Mutations in an antibody Fv directed at an HTH marR-type domain-containing protein

The binder covered a surface made mainly of strands and adjoining loops on the HTH marR-type domain-containing protein of Acidihalobacter aeolianus. All structures were computed, and any gain, loss or retention of binding was likewise assessed by calculation, without measurement.

Target sequence: MRLTPRQIRALSMLGKNPVSRATLDEHAGCSNSPALIAGLRRMGLALPCTMVPCRDRDGRKTHYGLYRATGDDRRKIAELLGDSE

Starting Fv: VH: QVQLVQSGAEMKKPGSSVKVSCKASGGTSNNFVIDWVRQAPGQGLEWMGGIGVRYGTTKYAEKFQGRLTITADRATNTAYMELSSLRFEDTAIYYCARPDYGLPVGDIFVYWGQGTLVTVSS VL: DIVMTQSPLSLPVTPGEPASISCRSNQSLLYKNAVNLLNWYLQRPGQSPQVLIYFAEYRLPGVPDRFSGSGSGTDFTLKISRVEAEDVGVYYCMQDLEEPFTFGPGTKVDIK

Numbering ran sequentially along each chain. Binder residues are marked heavy or light, and all others belong to the target. In the starting model, the heavy chain met the charged stretch from R55 to D58, with heavy D35 and heavy D107 forming salt bridges to R55. The light chain lay over T50 to P53, L66, R68 and the loop at N17 and P18. Each mutant was made from, and compared with, the working design, meaning the best one up to that point.

1. The first mutant combined G to E at heavy position 52 with Y to R at heavy position 55, and the modelled interface deteriorated sharply. The glycine had grazed R57, D58 and G59, while the tyrosine rested on D58. The mutant could not be placed reliably, so its contacts were unknown and neither mutation could be singled out.

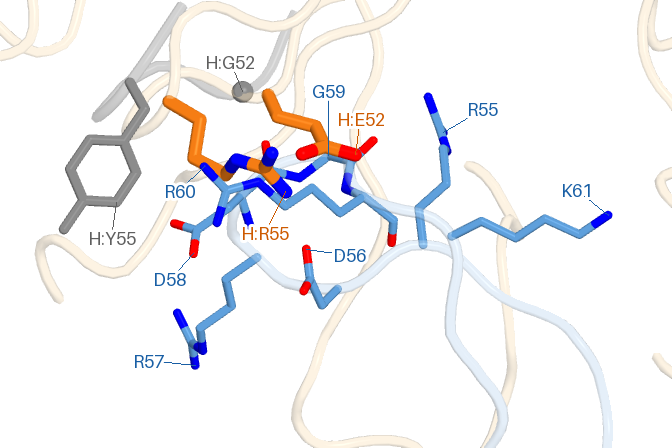
The mutations G to E at heavy position 52 and Y to R at heavy position 55, overlaid on the earlier pose near R55 to K61, with old side chains gray, new ones orange and target residues blue. In every panel, a dashed line is a polar contact in that particular model; some don't hold up in repeat predictions, and the text doesn't count them.

2. With V to I at heavy position 33, the modelled interface improved. Valine had only skimmed R55 through G59, whereas isoleucine, one carbon larger, settled against R55 and G59. The closer fit apparently outweighed the loss of hydrogen bonds from heavy N31 and heavy T57 to D58. This mutant became the working design.

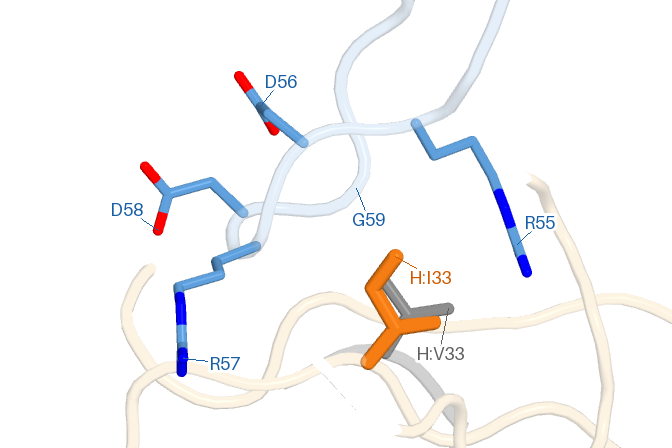
V to I at heavy position 33, beside R55 to G59.

3. Pairing I to D at heavy position 33 with Y to W at light position 31 caused a large deterioration in the modelled interface. The isoleucine had contacted R55 and G59; the tyrosine had covered T50, V52 and P53 and hydrogen-bonded to H63 and the M51 backbone. No dependable pose emerged. Burying a charge or fitting a larger ring could each have been costly.

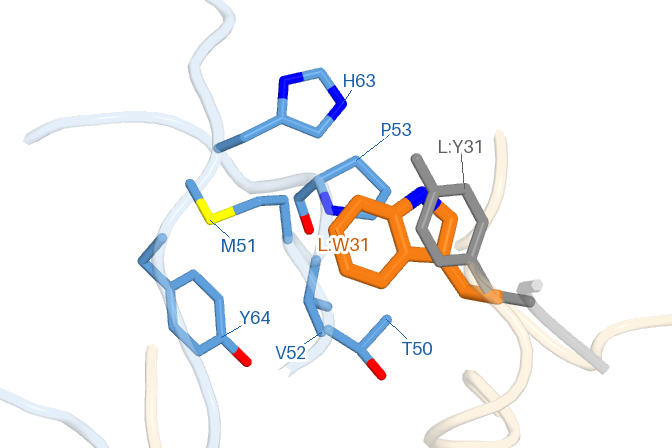
Y to W at light position 31, overlaid on the earlier pose near T50 to P53 and H63.

4. After Y to N at heavy position 55, the modelled interface was essentially unchanged. Asparagine lay against D58 as tyrosine had, suggesting that this contact needed no aromatic ring. The mutation was not kept.

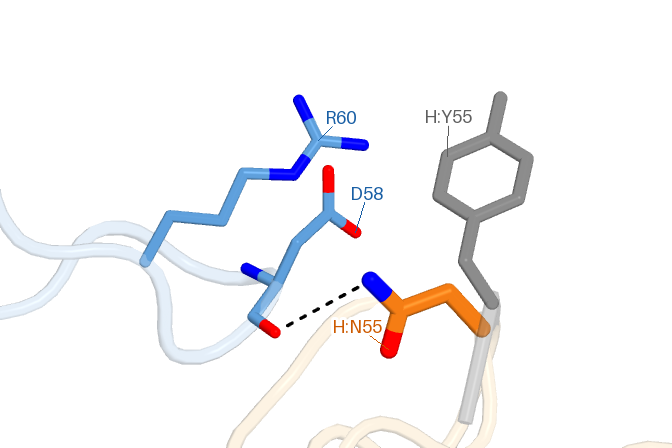
Y to N at heavy position 55, with D58 and R60.

5. V to I at heavy position 105 made little difference to the modelled interface and was set aside. Both side chains merely brushed Y64, so the extra carbon found no new surface to cover.

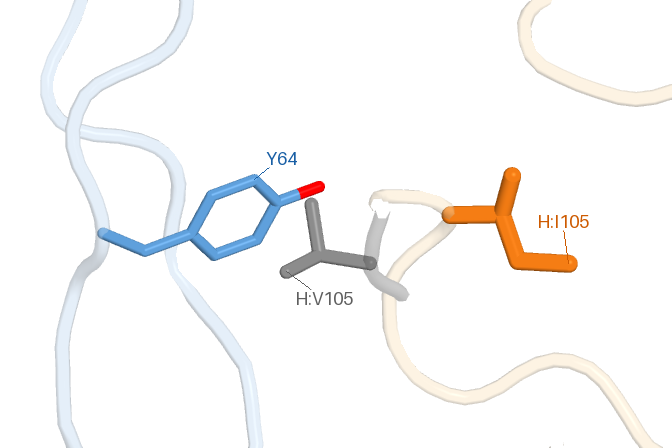
V to I at heavy position 105, near Y64.

6. The modelled interface deteriorated greatly with Y to V at heavy position 101. Tyrosine had lain against R57, and the mutant yielded no trustworthy pose. An aromatic ring offers arginine a broad, flat partner, which a short, branched valine probably could not replace.

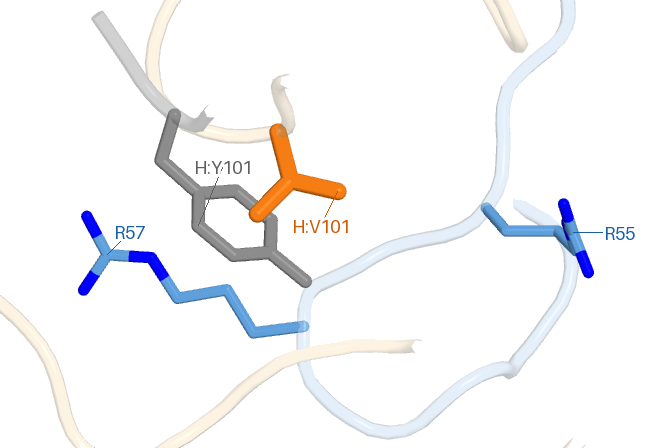
Y to V at heavy position 101, with R55 and R57.

7. Y to K at heavy position 55, together with L to F at light position 37, improved the modelled interface greatly. Lysine kept the contact with D58 and added a salt bridge, despite the like charge of R60 nearby. Heavy R54 also gained a salt bridge to D58. Phenylalanine rested on P53 as leucine had, and aromatic faces generally suit proline rings. Light A34 gained contact with R68, while light Y31 lost its bond to the M51 backbone. The two mutations' shares could not be separated, and both entered the working design.

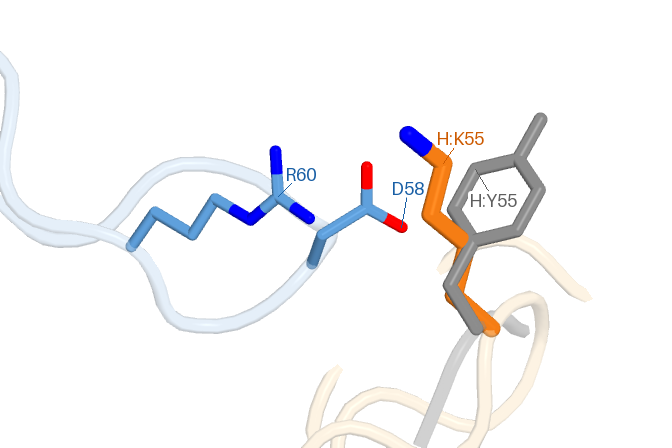
Y to K at heavy position 55, with D58 and R60.

8. Y to G at light position 31 made the modelled interface deteriorate severely. Tyrosine had spanned T50, V52 and P53, whereas glycine held no lasting contact. Light A34 also lost its packing against T50 and R68, though it gained a backbone hydrogen bond to R68. The ring thus appeared to support its loop's fit along the strand.

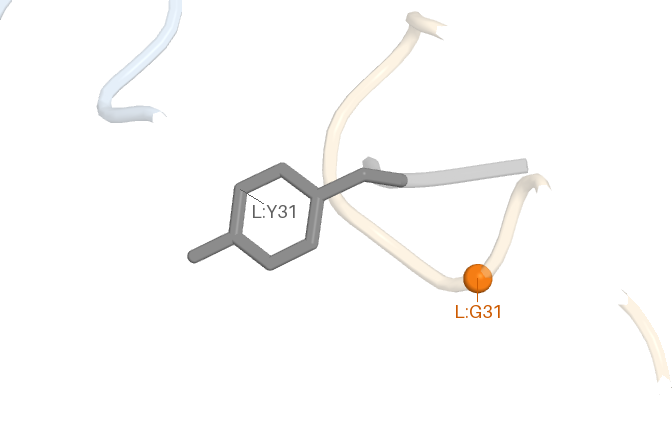
Y to G at light position 31, with the old binder overlaid on the new pose and no target residue near enough to draw.

9. On its own, G to E at heavy position 52 produced a large deterioration of the modelled interface. Where glycine had scarcely met R57 and D58, glutamate pressed against both and G59, bringing its negative charge close to D58. Heavy N31 gained a hydrogen bond to D58, but heavy D107 lost contact with C54 and light A34 with R68. Repulsion and crowding were plausible causes.

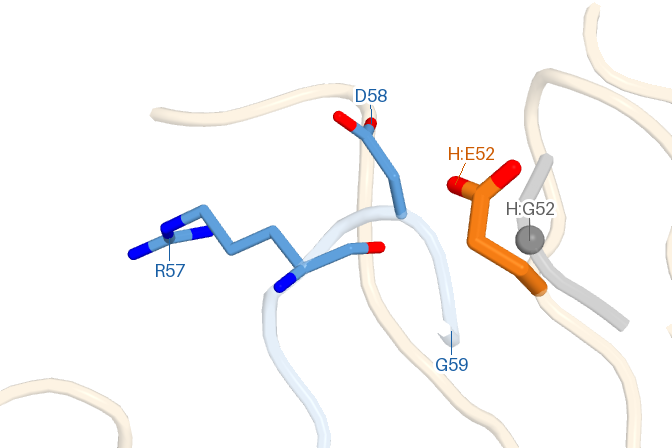
G to E at heavy position 52, beside R57, D58 and G59.

10. The modelled interface deteriorated when G to L at heavy position 106 accompanied Y to E at light position 58. Leucine reached C54 and Y64, where glycine had only grazed Y64, and heavy P104 gained contact with P18. Glutamate retained P18 but lost the tyrosine's contact with N17 and hydrogen bond to R74. These losses may have outweighed the added packing, although neither mutation was tested alone.

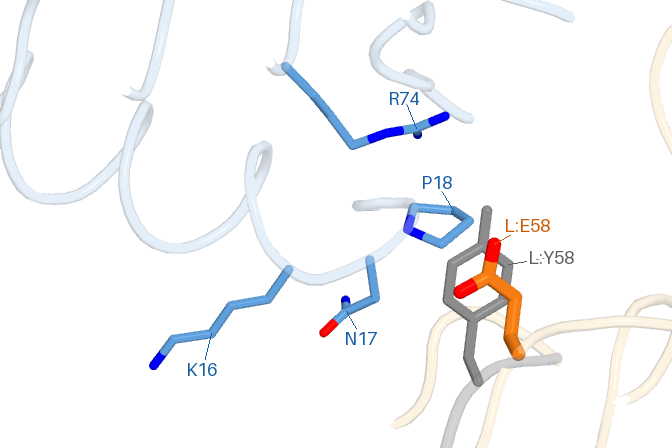
Y to E at light position 58, with K16, N17, P18 and R74.

11. F to I at light position 55 led to a steep deterioration in the modelled interface. Phenylalanine had sat against L66, but isoleucine made only glancing contact with L66 and P18. Packing of heavy D107 on C54 and light A34 on R68 also disappeared. Hydrophobicity alone seemed insufficient without the ring's reach and shape.

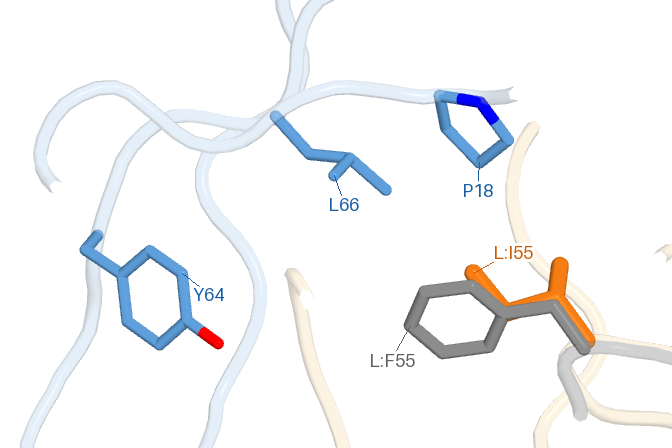
F to I at light position 55, with P18, Y64 and L66.

12. N to Y at heavy position 31 left the modelled interface about level. Tyrosine preserved the packing and backbone hydrogen bond with R57, and added packing and a hydrogen bond with D58. The contacts did not explain why this brought no gain, and asparagine was retained.

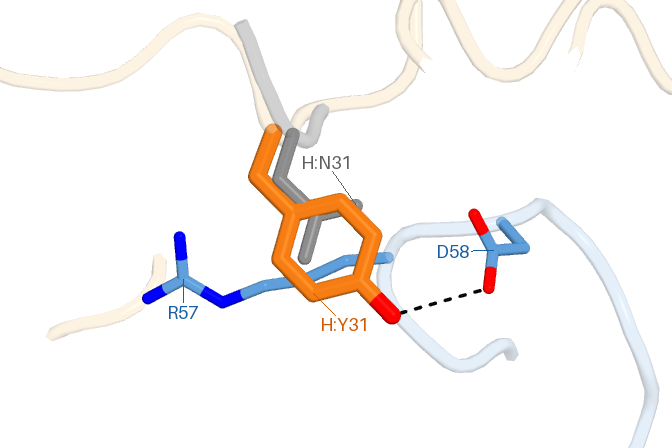
N to Y at heavy position 31, beside R57 and D58.

13. With I to V at heavy position 33 and K to Y at heavy position 55, both reversions, the modelled interface deteriorated. Valine loosened the fit against R55 and G59, and tyrosine touched D58 without a salt bridge. Heavy T57 regained its bond to the D58 backbone, but contacts with C54 and R68 were lost elsewhere. The result supported the isoleucine and lysine jointly without ranking them.

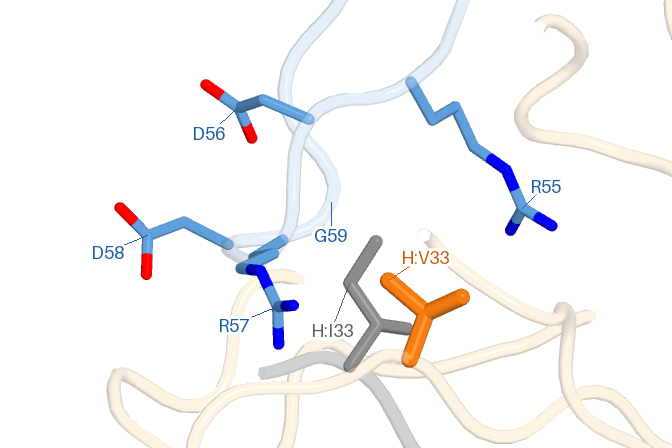
I to V at heavy position 33, beside R55 to G59.

14. Y to L at light position 31 brought a deterioration of the modelled interface. Leucine kept P53 but missed T50 and V52, and light A34 lost its packing against R68. The cost was smaller than with glycine, consistent with partial coverage of the strand.

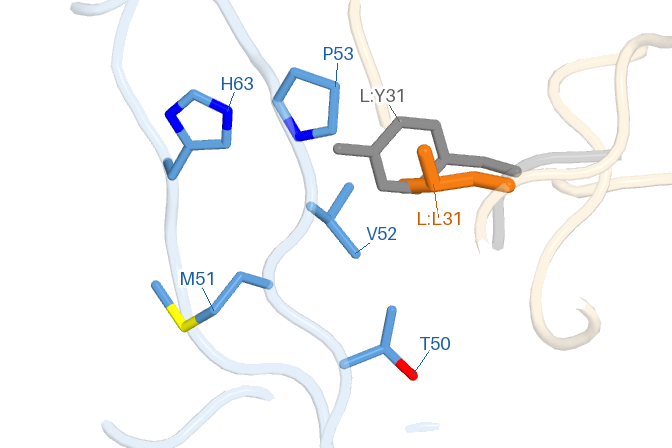
Y to L at light position 31, with T50 to P53 and H63.

15. The modelled interface held roughly steady with A to Y at light position 34 and F to Y at light position 37. Light Y34 extended alanine's contacts with T50 and R68 to P48, C49, V52 and L66, and hydrogen-bonded to the backbone of P48, L66 and R68. Light Y37 stayed on P53 and bonded to its backbone. Light Y31 lost T50, however, and that loss or the cost of burying polar groups may have offset the gains. Neither mutation was kept.

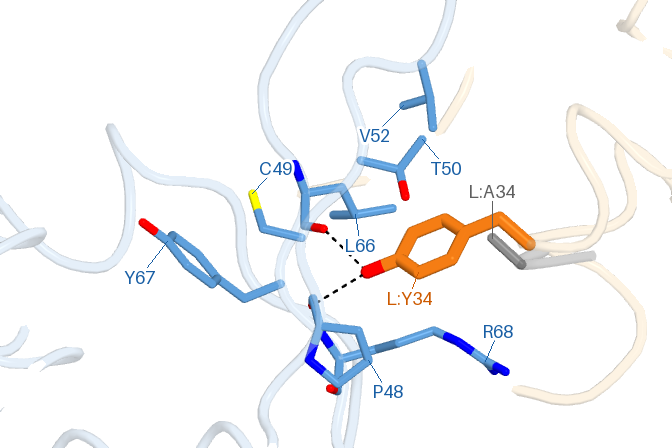
A to Y at light position 34, with P48 to T50, V52 and L66 to R68.

16. Following Y to W at light position 58, the modelled interface deteriorated. Tryptophan kept N17 and P18 and also reached K16, but the hydrogen bond to R74 vanished, as did the packing of light A34 on R68. Glutamate had lost the same bond, suggesting that the tyrosine hydroxyl mattered more than bulk.

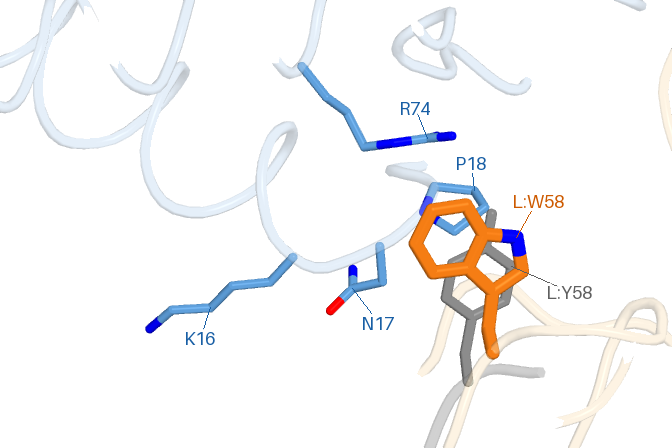
Y to W at light position 58, with K16, N17, P18 and R74.

17. G to K at heavy position 106 improved the modelled interface. Lysine lay along C54 and Y64, where glycine had hardly reached Y64, while heavy P104 gained P18 and light V35 gained L66. No salt bridge appeared, so the benefit probably came from packing. Leucine had made the same contacts, hinting that the glutamate in mutant 10 caused that deterioration. The lysine joined the working design.

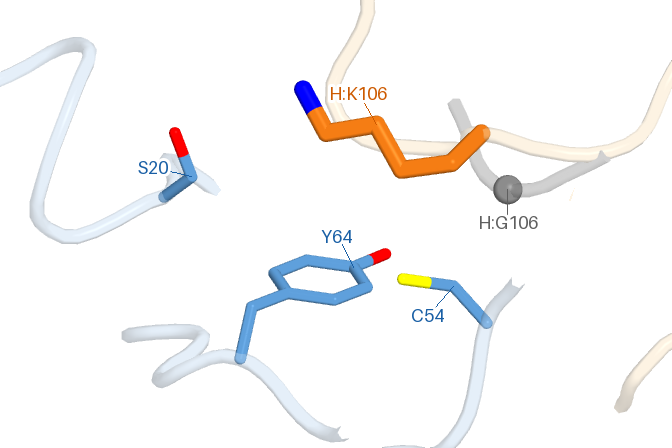
G to K at heavy position 106, with S20, C54 and Y64.

18. Combining K to R at heavy position 106 with F to V at light position 37 made the modelled interface deteriorate. Arginine preserved the contacts with C54 and Y64, but valine no longer held P53. Light V35 lost L66, although light Y31 regained its bond to the M51 backbone. The shortened light-chain residue was the likelier cause, but was not tested alone.

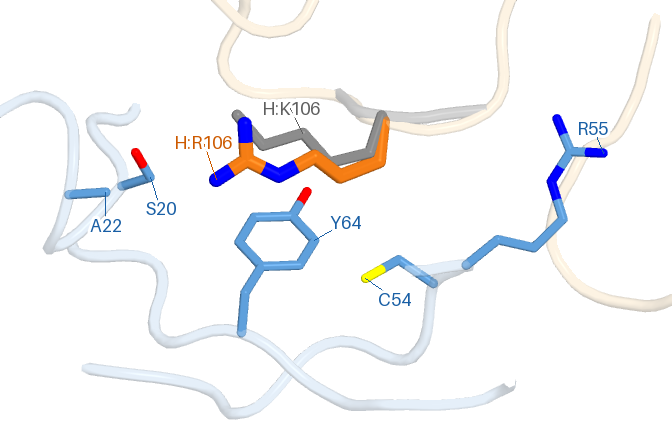
K to R at heavy position 106, with S20, C54, R55 and Y64.

Mutant 17 was the best design overall, with a confidently predicted interface that was greatly improved over the start. It carried V to I at heavy position 33, Y to K at heavy position 55, G to K at heavy position 106 and L to F at light position 37.

Final Fv: VH: QVQLVQSGAEMKKPGSSVKVSCKASGGTSNNFIIDWVRQAPGQGLEWMGGIGVRKGTTKYAEKFQGRLTITADRATNTAYMELSSLRFEDTAIYYCARPDYGLPVKDIFVYWGQGTLVTVSS VL: DIVMTQSPLSLPVTPGEPASISCRSNQSLLYKNAVNFLNWYLQRPGQSPQVLIYFAEYRLPGVPDRFSGSGSGTDFTLKISRVEAEDVGVYYCMQDLEEPFTFGPGTKVDIK

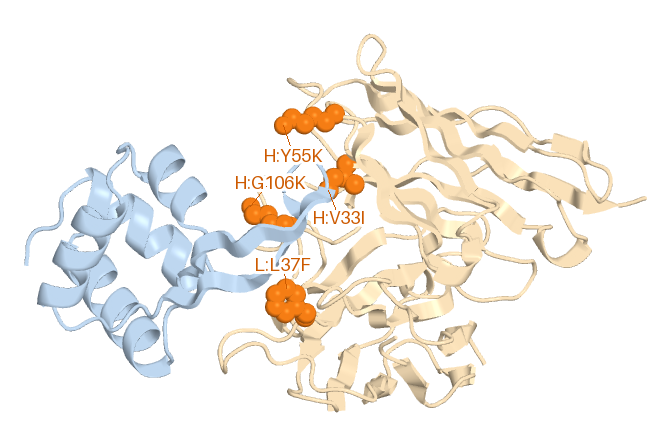
The whole final complex, with the target pale blue, the binder pale orange and side chains differing from the start as orange spheres.

The predictions favored a binder that matched the charges of the R55 to D58 stretch. Acidic heavy D35 and heavy D107, never varied, paired with R55, while basic heavy R54 and heavy K55 faced D58. Close packing came from isoleucine at heavy position 33 against R55 and G59, and from a long side chain, lysine, at heavy position 106 against C54 and Y64.

Elsewhere the predictions favored aromatic rings: heavy Y101 on R57, light Y31 across T50, V52 and P53, light F55 on L66, and light Y58 on N17 and P18 with its hydroxyl available to R74. Light position 37 appeared to need a side chain large enough to reach P53. The changes to avoid were shrinking those rings, replacing light Y58, and putting an acid in place of heavy G52 beside D58. Extra contacts from tyrosines at heavy position 31 or light positions 34 and 37 brought no predicted advantage.